An exposed tryptophan on a protein surface presents a broad, greasy face and a ring NH that can donate a hydrogen bond. When it sits among hydrophobic side chains, asparagines and charged groups, a binder has to cover the nonpolar surface without stranding the polar atoms beside it. That is the problem posed by this site on a LytTR family DNA-binding domain-containing protein from Eubacteriales.

The target sequence, which may be one domain of the protein: MQTGFGSFFENDLCLPAHKFPINVNRTIILLDIRQIVYIETCCRSCIIHTVSRDYTENQLLGEYEKRLSSCGFYRIHKSYLINLNYISEMFPWANNSMAVKMQGFEKEILPVGREKIKQFKQIIGV

The starting antibody Fv: VH: EVQLQQSGAELVKPGASVKLSCTSSGFTSTKANIQWVKQRPEEGLEWIGRIDLLLDDIKYDPKFQGKATITVDTSSNTAYLQLNSLTSEDTALYYCTRLDYESGERYEYWGQGTLVTVSA VL: DIQMTQSPASLSASVGETVTITCRASGNIENFLSWFQQKQGKSPQLLVYSASNLADGVPSRFSGSGSGTQYSLKINSLQPEDFGTYYCQHNYDDYSTFGGGTKLEIK

Predicted structure:
Amino acid sequence: MQTGFGSFFENDLCLPAHKFPINVNRTIILLDIRQIVYIETCCRSCIIHTVSRDYTENQLLGEYEKRLSSCGFYRIHKSYLINLNYISEMFPWANNSMAVKMQGFEKEILPVGREKIKQFKQIIGV
Amino acid sequence: EVQLQQSGAELVKPGASVKLSCTSSGFTSTKANIQWVKQRPEEGLEWIGRIDLLLDDIKYDPKFQGKATITVDTSSNTAYLQLNSLTSEDTALYYCTRLDYESGERYEYWGQGTLVTVSA
Amino acid sequence: DIQMTQSPASLSASVGETVTITCRASGNIENFLSWFQQKQGKSPQLLVYSASNLADGVPSRFSGSGSGTQYSLKINSLQPEDFGTYYCQHNYDDYSTFGGGTKLEIK
């Protein structure tokens, strides 16, 4: 839903209320993009991690990147697309590298690709 | 409860090979970063190399290229250091270390060390 | 390969004194520097990471500082348990190196 005032988040307005359709076992599920925490590749599919549950869709991570980059998502690595609003921690790792943890998924350490680090720091303001 | 357990002391002959182990327990993440460090008697710490499962990366100090091989068995959470063509210069204590981040804090855990003695 | 030059190699000090140990890197390591303490017969323990962050459980009398190629570890008001050997380590590039160590002995 677009308001005429004050929205700082542009989205694909083809969906009502920030809904993002995915196809799971021939069923279309309309996800709220504000509840998506991060998306990762797994085998030939992607796992979409939300605040409530995971979904698996047979889709390329690049397709999610195309649709979500304007909605506060950033591809930190060939295997990970994250919602910037859910970053819990960012820290130096080893070998001049960086990693993050996402809110609600603090047991999982996600790498920031080396070629992404400069731009990622600029986006976060560090 | 977090622990790095290293294999026992080794007494080996010059020219032989040895394979040391370092088993992790109590860690929540499977993305291990394991380093191996050498310390000869009465000397300082010397970095051998690392295996990093977060970065998909294995690196060695140039002095240990060809001498050392680092591998990991993820099913047993065990990292290995193989040392080839042993000489008296390889007599040392060998540590493994593992990096972790928990609740905003960095931890670098160290094993107890494995003594390798190279003797004719 | 970036080398670490640590000084002094040994240091004698009394309980209650303040000491400073330095490490110089042969190239910019952008604060990817850790300090370790090794007591006789024990494994090293992390004191400081990222140049200035105190590791969990380390007393506040320890502090790290520096940037670029020049880094320091300061120990205020030495305690008996602080005697041992101290090492710096960088983890900036593909290779890591330790400084040569500083043996801190009671005077």
């Amino acid at each position: 839903m677009q308001t005429g005032f004050g929205s700082f988040f542009e989205n694909d307005l083809c969906l009502p209320a920030h809904k993002f359709p995915i196809n799971v076992n021939r069923t279309i599920i309309l996800l709220d993009i504000r509840q998506i925490v991060y998306i990762e590749t797994c085998c030939r599919s992607c796992i979409i991690h939300t605040v409530s549950r995971d979904y698996t869709e047979n889709q390329l991570l690049g397709e999610y990147e195309k649709r979500l980059s304007s909605c506060g998502f950033y591809r930190i690595h060939k295997s990970y697309l994250i919602n910037l609003n859910y970053i819990s921690e960012m820290f130096p790792w080893a070998n001049n590298s960086m990693a993050v943890k996402m809110q609600g998924f603090e047991k999982e350490i996600l790498p920031v690709g080396r070629e992404k680090i400069k731009q990622f720091k600029q986006i976060i303001g560090v | 409860e977090v622990q790095l357990q290293q294999s026992g002391a080794e007494l080996v002959k010059p020219g032989a090979s040895v394979k040391l182990s370092c088993t992790s327990s109590g860690f929540t993440s499977t993305k291990a970063n394991i380093q191996w460090v050498k310390q000869r008697p009465e000397e300082g710490l010397e970095w051998i190399g690392r295996i990093d499962l977060l970065l998909d990366d294995i690196k060695y100090d140039p002095k240990f290229q060809g001498k050392a091989t680092i591998t990991v068995d993820t099913s047993s959470n065990t990292a290995y250091l193989q040392l080839n063509s042993l000489t008296s210069e390889d007599t040392a204590l060998y540590y493994c270390t593992r990096l972790d981040y928990e609740s905003g804090e960095r931890y670098e855990y160290w094993g107890q060390g494995t003594l390798v003695t190279v003797s004719a | 390969d970036i080398q670490m030059t640590q000084s002094p190699a040994s240091l004698s000090a009394s309980v209650g004194e303040t000491v400073t140990i330095t490490c110089r890197a042969s190239g910019n390591i952008e604060n990817f520097l850790s300090w370790f303490q090794q007591k006789q017969g024990k494994s090293p323990q992390l004191l400081v990471y990222s140049a200035s962050n105190l590791a969990d459980g380390v007393p506040s009398r320890f502090s790290g500082s520096g940037s670029g190629t020049q880094y320091s570890l300061k120990i205020n008001s030495l305690q008996p348990e602080d005697f041992g050997t101290y090492y710096c380590q960088h983890n900036y590039d593909d290779y890591s190196t330790f400084g040569g160590g500083t043996k801190l002995e009671i005077k």

Residues are numbered sequentially along each chain; antibody residues are labelled heavy or light, and all others belong to the target. Every structure here, and every gain, loss or tie, is a computational estimate rather than a measurement.

At the start, heavy N33, L54, L55, L99 and Y101 surround the target's W93, and heavy D52 hydrogen-bonds to it. Heavy L54 also reaches I109 and P111, while the light chain meets the loop at N95 and N96. Each step edits the best design so far, called the reference, and is compared with it.

Step 1 is heavy L54F+G104W, and the predicted effect is strongly negative. In the reference, heavy L54 in CDR-H2 nestles against W93, I109 and P111, and heavy G104 in CDR-H3 only grazes E89. The edited antibody has no reliably modelled position on the target, so there are no new contacts to interpret. Both edits add a bulky ring, which makes crowding a plausible cause, but either could be responsible.

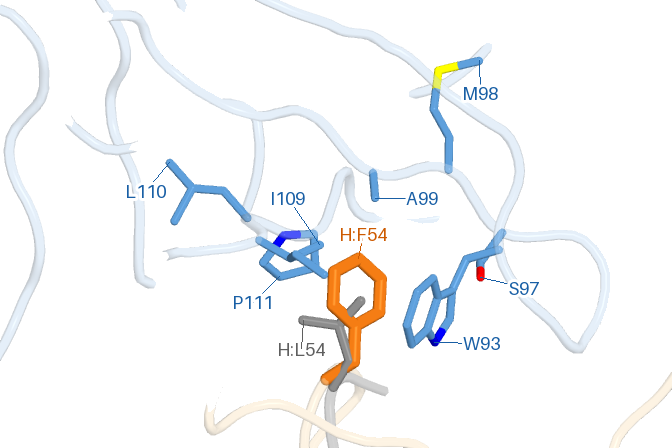
Heavy L54F near target W93, I109 and P111, with the old side chain in gray, the new one in orange and target residues in blue. In every panel, a dashed line is a polar contact in that particular model; the text counts only contacts that most of the models share.

Step 2, heavy R106L + light D93N, leaves predicted binding about the same. Heavy position 106 in CDR-H3 trades a glancing contact with W93 for one with P92, and light position 93 in CDR-L3 stays at the fringe of N95. Each edit removes a charge that appears to be doing little in this pose. The reference is unchanged.

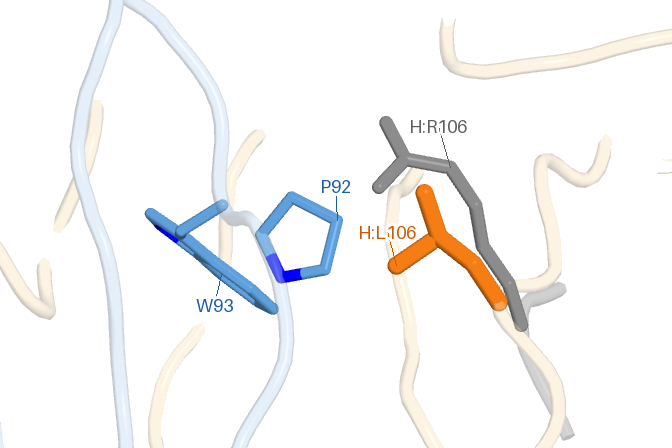
Heavy R106L beside target P92 and W93.

Step 3, heavy L55F, is predicted to improve binding. The leucine in CDR-H2 touches W93 alone, whereas the phenylalanine keeps that contact and extends to S97, P111 and V112. Heavy N33 also gains contact with A94. A flat aromatic ring suits a surface of tryptophan and proline, and the wider coverage probably explains the gain. As a lone edit, it can take the credit, and it enters the reference.

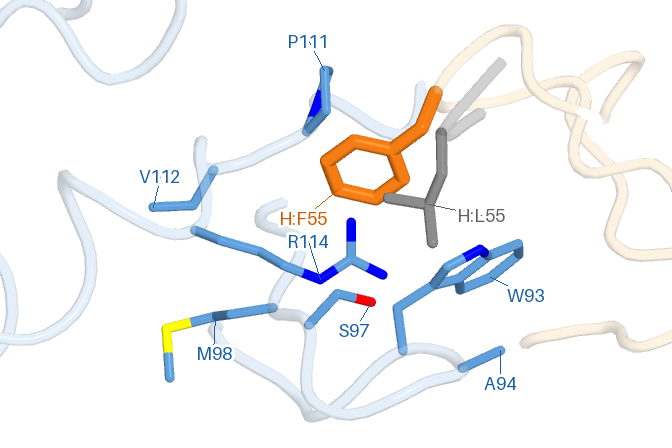
Heavy L55F among target W93, S97, P111 and V112.

In step 4, heavy L54V+Y101H, the modelled interaction gets much stronger. Valine at heavy 54 still meets W93, I109 and P111, giving up only the leucine's contact with L110. In CDR-H3, where the reference's tyrosine simply leans on F91, histidine keeps that contact, hydrogen-bonds to E89 and bonds through its backbone to K101. The backbones of heavy S103 and G104 now bond to E89 too, and heavy K31 finds Y80.

Contacts from heavy N33 to A94 and heavy F55 to V112 disappear, as does a close approach between the positive charges of heavy R50 and target R114. The smaller side chains may let CDR-H3 settle around the glutamate, although their contributions cannot be separated. Both are carried forward.

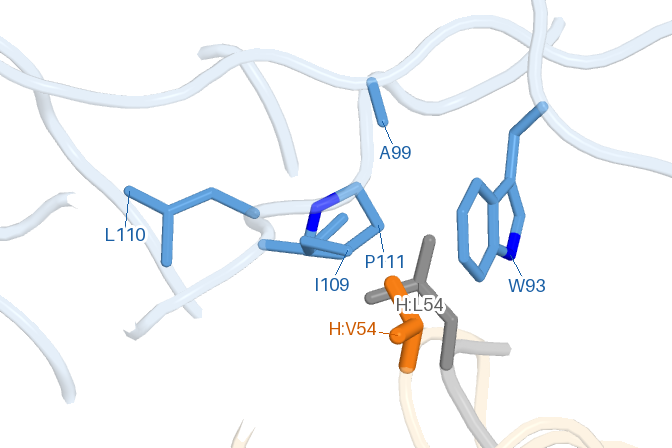
Heavy L54V against target W93, I109 and P111.

Step 5, heavy L99V + light S50W, underperforms in silico. Heavy L99 in CDR-H3 spans W93 and A94, but the shorter valine reaches only W93. In CDR-L2, tryptophan rests on P92, which the serine merely skims. Meanwhile heavy R106 loses its hydrogen bond to the W93 backbone, and light N91 loses its backbone bond with N96. The added ring may disturb these nearby bonds, or the shorter side chain may contribute; neither edit is kept.

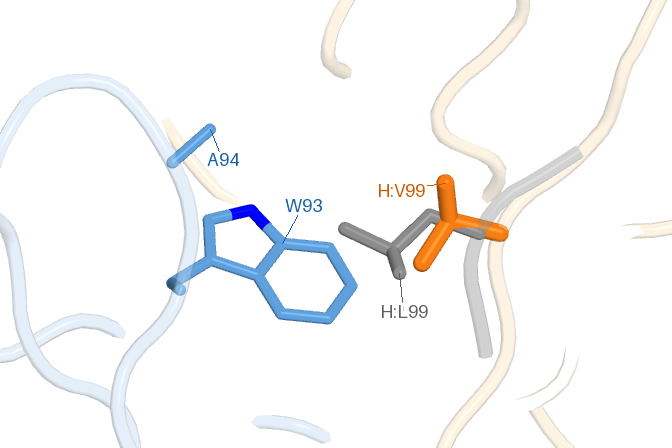
Heavy L99V next to target W93 and A94.

Step 6 is light F32Y, and its predicted effect is neutral. The CDR-L1 ring lies against N96 in both designs, and the new hydroxyl adds a hydrogen bond to it. Such a bond often just replaces one to water, which may be why it brings no clear benefit. The reference keeps phenylalanine.

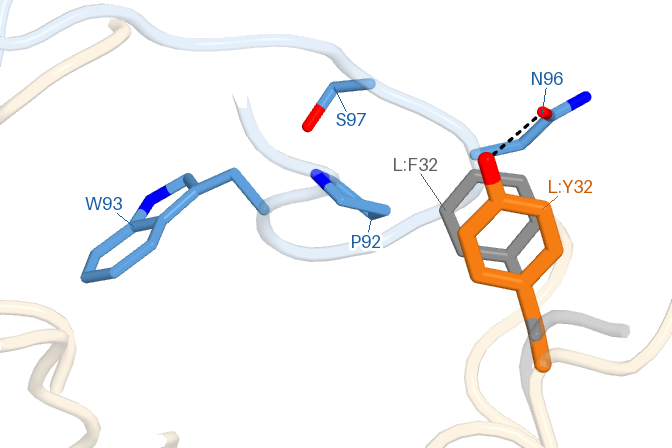
Light F32Y with target P92, W93, N96 and S97.

With step 7, heavy E102Q, the modelled interface holds steady. The CDR-H3 glutamate brushes E89 and K101, and the glutamine brushes only K101. Removing a charge near both an acid and a base could have offsetting effects, or the contacts may be too slight to matter. The edit is set aside.

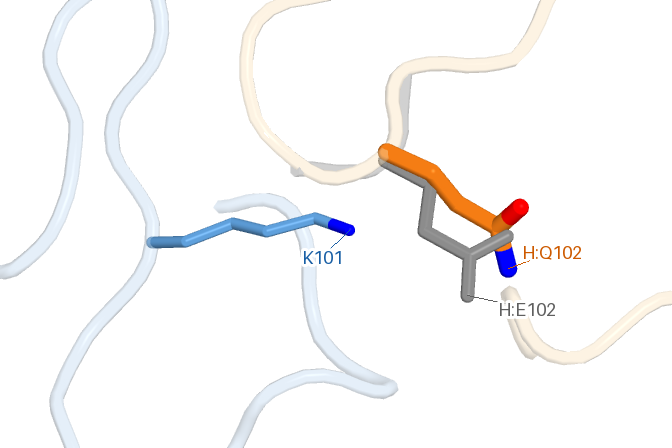
Heavy E102Q near target K101.

Step 8, heavy E105Q, makes no appreciable difference in silico. Neither side chain has a lasting contact with the target, so this CDR-H3 charge seems to lie outside the working interface. The reference stands.

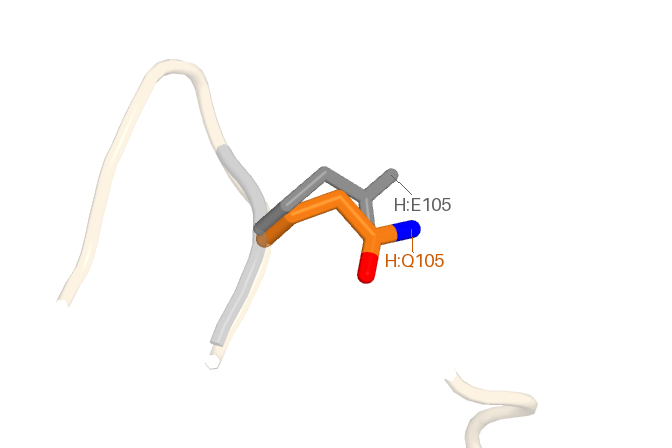
Heavy E105Q, with no target residue close enough to be drawn.

Step 9, heavy K31F+L99F, is predicted to impair binding. In CDR-H1, phenylalanine cannot make the lysine's hydrogen bond to Y80 and finds no stable contact in its place. The ring at heavy 99 still covers W93 and A94, but heavy N33 comes off W93 and light N91 loses its backbone bond with N96. New contacts from heavy T30 to the K107 backbone and light N91 to A94 do not compensate. Crowding beside W93 and the missing Y80 bond are both possible causes, and the pair is dropped.

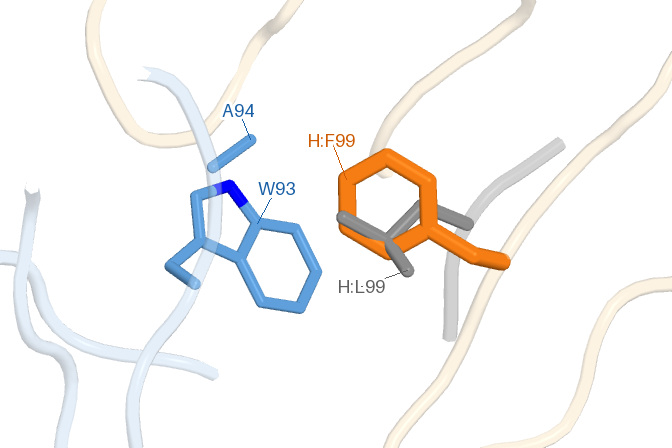
Heavy L99F beside target W93 and A94.

For step 10, heavy H101R + light F32I, the modelled interface deteriorates sharply. Arginine forms a salt bridge with E89 and stays against F91, but the backbone bond to K101 goes, along with those from heavy S103 and G104 to E89. Isoleucine at light 32 still touches N96, while light Y92 loses its backbone bond there. The long arginine may satisfy E89 at the cost of the loop's fit, though the loss of the light-chain ring could matter too. Neither edit survives.

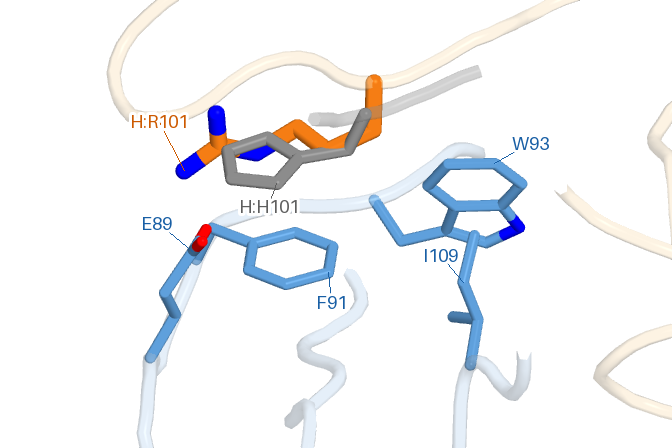
Heavy H101R with target E89, F91, W93 and I109.

Step 11, heavy L99E + light D94N, performs on a par with the reference in silico. Glutamate keeps contact with W93 but not A94, and the CDR-L3 asparagine adds a side-chain hydrogen bond to N95 alongside the existing backbone one. Heavy T30 gains a bond to the K107 backbone, and heavy D52 and F55 gain contact with W93 and V112 respectively. Against that, heavy K31 and H101 lose their bonds to Y80 and E89, and heavy R50 leaves N95.

These changes may cancel. The tie also suggests that losing A94 contact or the Y80 bond need not be costly in itself, which cautions against simple readings of steps 5 and 9. The reference stays.

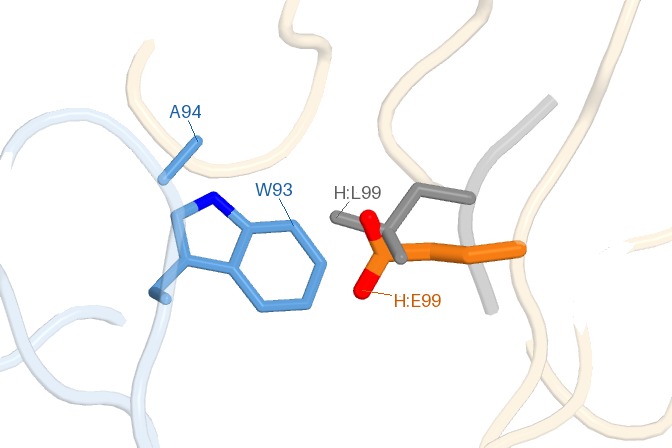
Heavy L99E near target W93 and A94.

Step 12, light Y92F+D93R, has no clear predicted effect. Phenylalanine preserves the ring contact with N96, and although the backbone bond from light 92 is lost, the arginine's backbone now bonds to N96. CDR-L3 seems to trade one bond for another, tolerating even a charge reversal at light 93. The edits are not adopted.

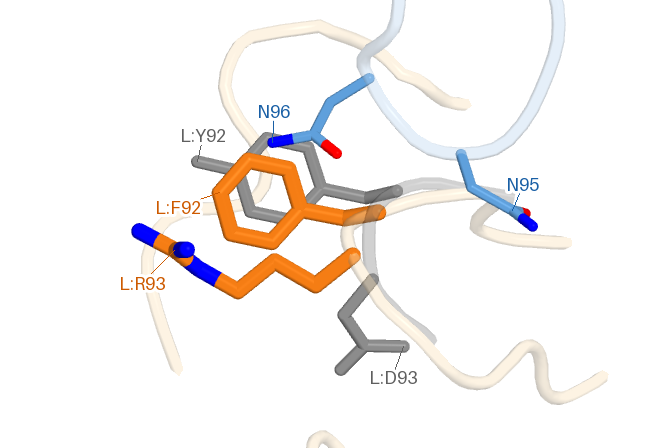
Light Y92F+D93R alongside target N95 and N96.

Step 13, light N91D+D93S, outperforms the reference in silico. Aspartate at light 91 retains the backbone pairing with N95 and N96, adds contact with A94 and uses its side chain to hydrogen-bond to the N95 backbone. A carboxylate is a good acceptor for an exposed backbone NH. Serine at light 93 remains peripheral, and light Y92 loses its backbone bond with N96. The contacts point to light D91 as the likelier contributor, but it is not tested alone. Both edits join the reference.

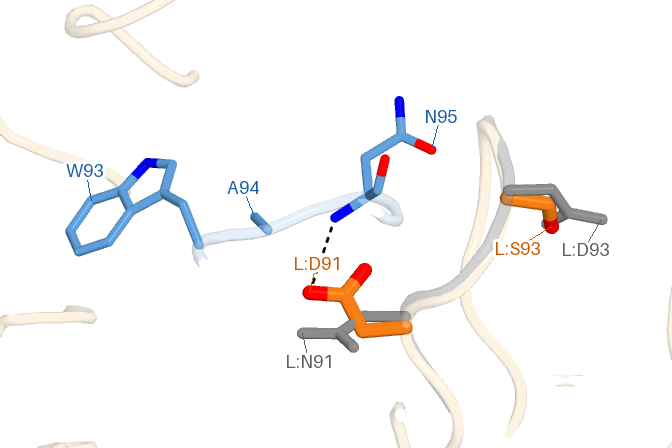
Light N91D+D93S by target W93, A94 and N95.

In step 14, light Y92N+S93Y, the modelled interaction gets weaker. Light 92 gives up its ring contact with N96 and only skims N95. The new tyrosine at light 93 is busy, bonding to the backbones of N95 and N96 and lying against N96, S97 and R114. Yet light D91, while gaining side-chain contact with N95, loses A94 and its backbone pairing with N95, and light F32 leaves P92. Moving the ring along by one position appears to disrupt the loop's existing fit, and the edits are discarded.

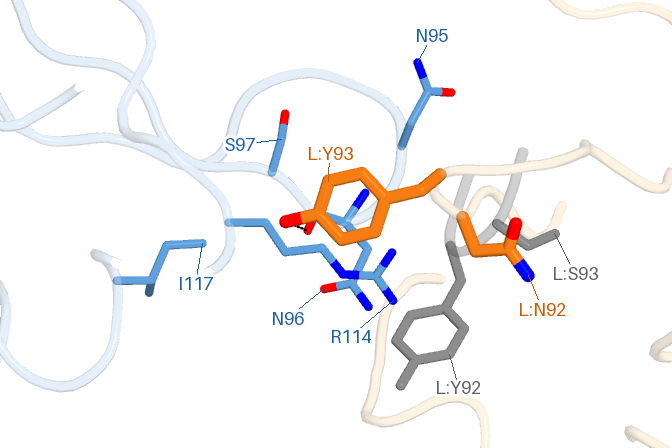
Light Y92N+S93Y near target N95, N96, S97 and R114.

Step 15 is heavy N33G+D100G, and the predicted effect is negative. Glycine at heavy 33 in CDR-H1 removes a side chain that flanks W93, while heavy 100 in CDR-H3 is marginal before and after. Heavy T30, K31 and R50 lose contact with E108, Y80 and N95, as heavy S29, R50 and F55 pick up the K107 backbone, A94 and V112. A gap beside the tryptophan or floppier loops could explain the decline. The reference is retained.

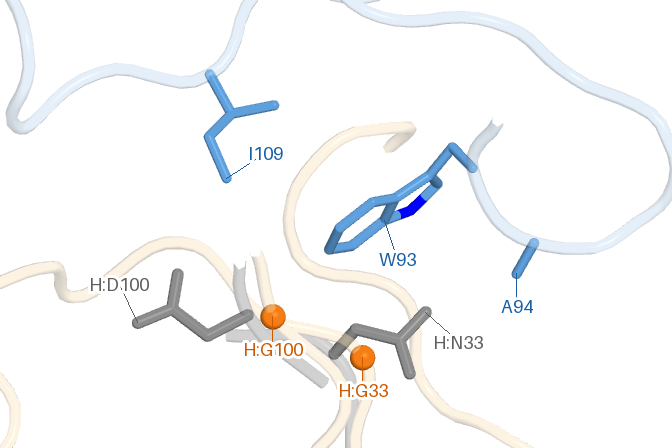
Heavy N33G+D100G with target W93, A94 and I109.

Step 16, light D91H, is predicted to impair binding. Histidine keeps the backbone pairing with N95 and N96 and rests against N95, but loses the A94 contact and the side-chain bond to the N95 backbone. Light F32 also leaves P92, and light D94 loses its backbone bond to N95. This single edit supports the idea that a compact acceptor fits here better than a ring, so aspartate stays.

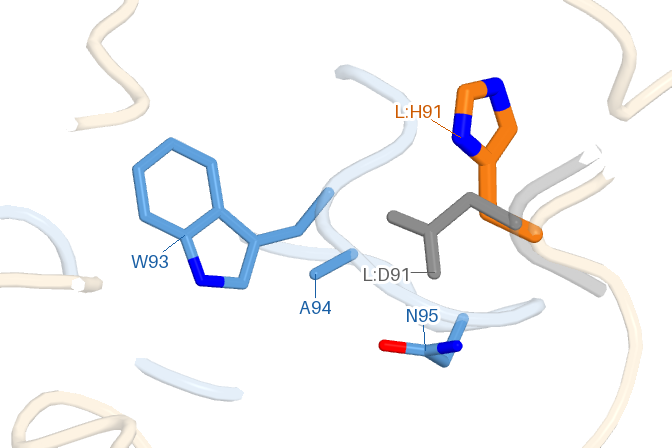
Light D91H beside target W93, A94 and N95.

The best design overall is the one from step 13, carrying heavy L54V+L55F+Y101H and light N91D+D93S. It is predicted to bind far better than the start, and its interface is modelled with confidence.

Its sequence: VH: EVQLQQSGAELVKPGASVKLSCTSSGFTSTKANIQWVKQRPEEGLEWIGRIDLVFDDIKYDPKFQGKATITVDTSSNTAYLQLNSLTSEDTALYYCTRLDHESGERYEYWGQGTLVTVSA VL: DIQMTQSPASLSASVGETVTITCRASGNIENFLSWFQQKQGKSPQLLVYSASNLADGVPSRFSGSGSGTQYSLKINSLQPEDFGTYYCQHDYSDYSTFGGGTKLEIK

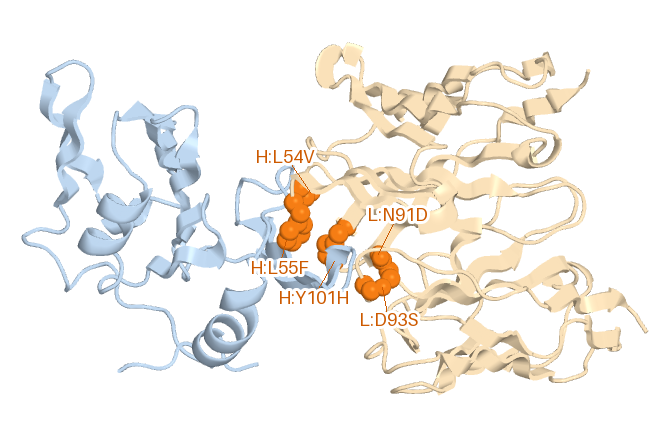
The whole final complex, with the target in pale blue, the binder in pale orange and side chains that differ from the start as orange spheres.

The predictions favor a binder that encloses W93, with a compact hydrophobic side chain at heavy 54 toward I109 and P111 and an aromatic ring at heavy 55 reaching S97 and P111. Heavy N33 and D52 complete the enclosure along with heavy L99, which none of the tested replacements improves on. At E89 and F91, they favor histidine at heavy 101, with the heavy S103 and G104 backbones free to bond to the glutamate. Along A94 to N96, they favor aspartate at light 91, intact backbone pairing, and aromatic rings at light 32 and 92.

Charge seems to matter little at heavy 102 and 105 or light 93. The predictions disfavor histidine at light 91 and, with the caveat that these come in pairs, added bulk at heavy 54 and 104, glycines at heavy 33 and 100, and a salt bridge or new ring contact that comes at the expense of existing backbone hydrogen bonds.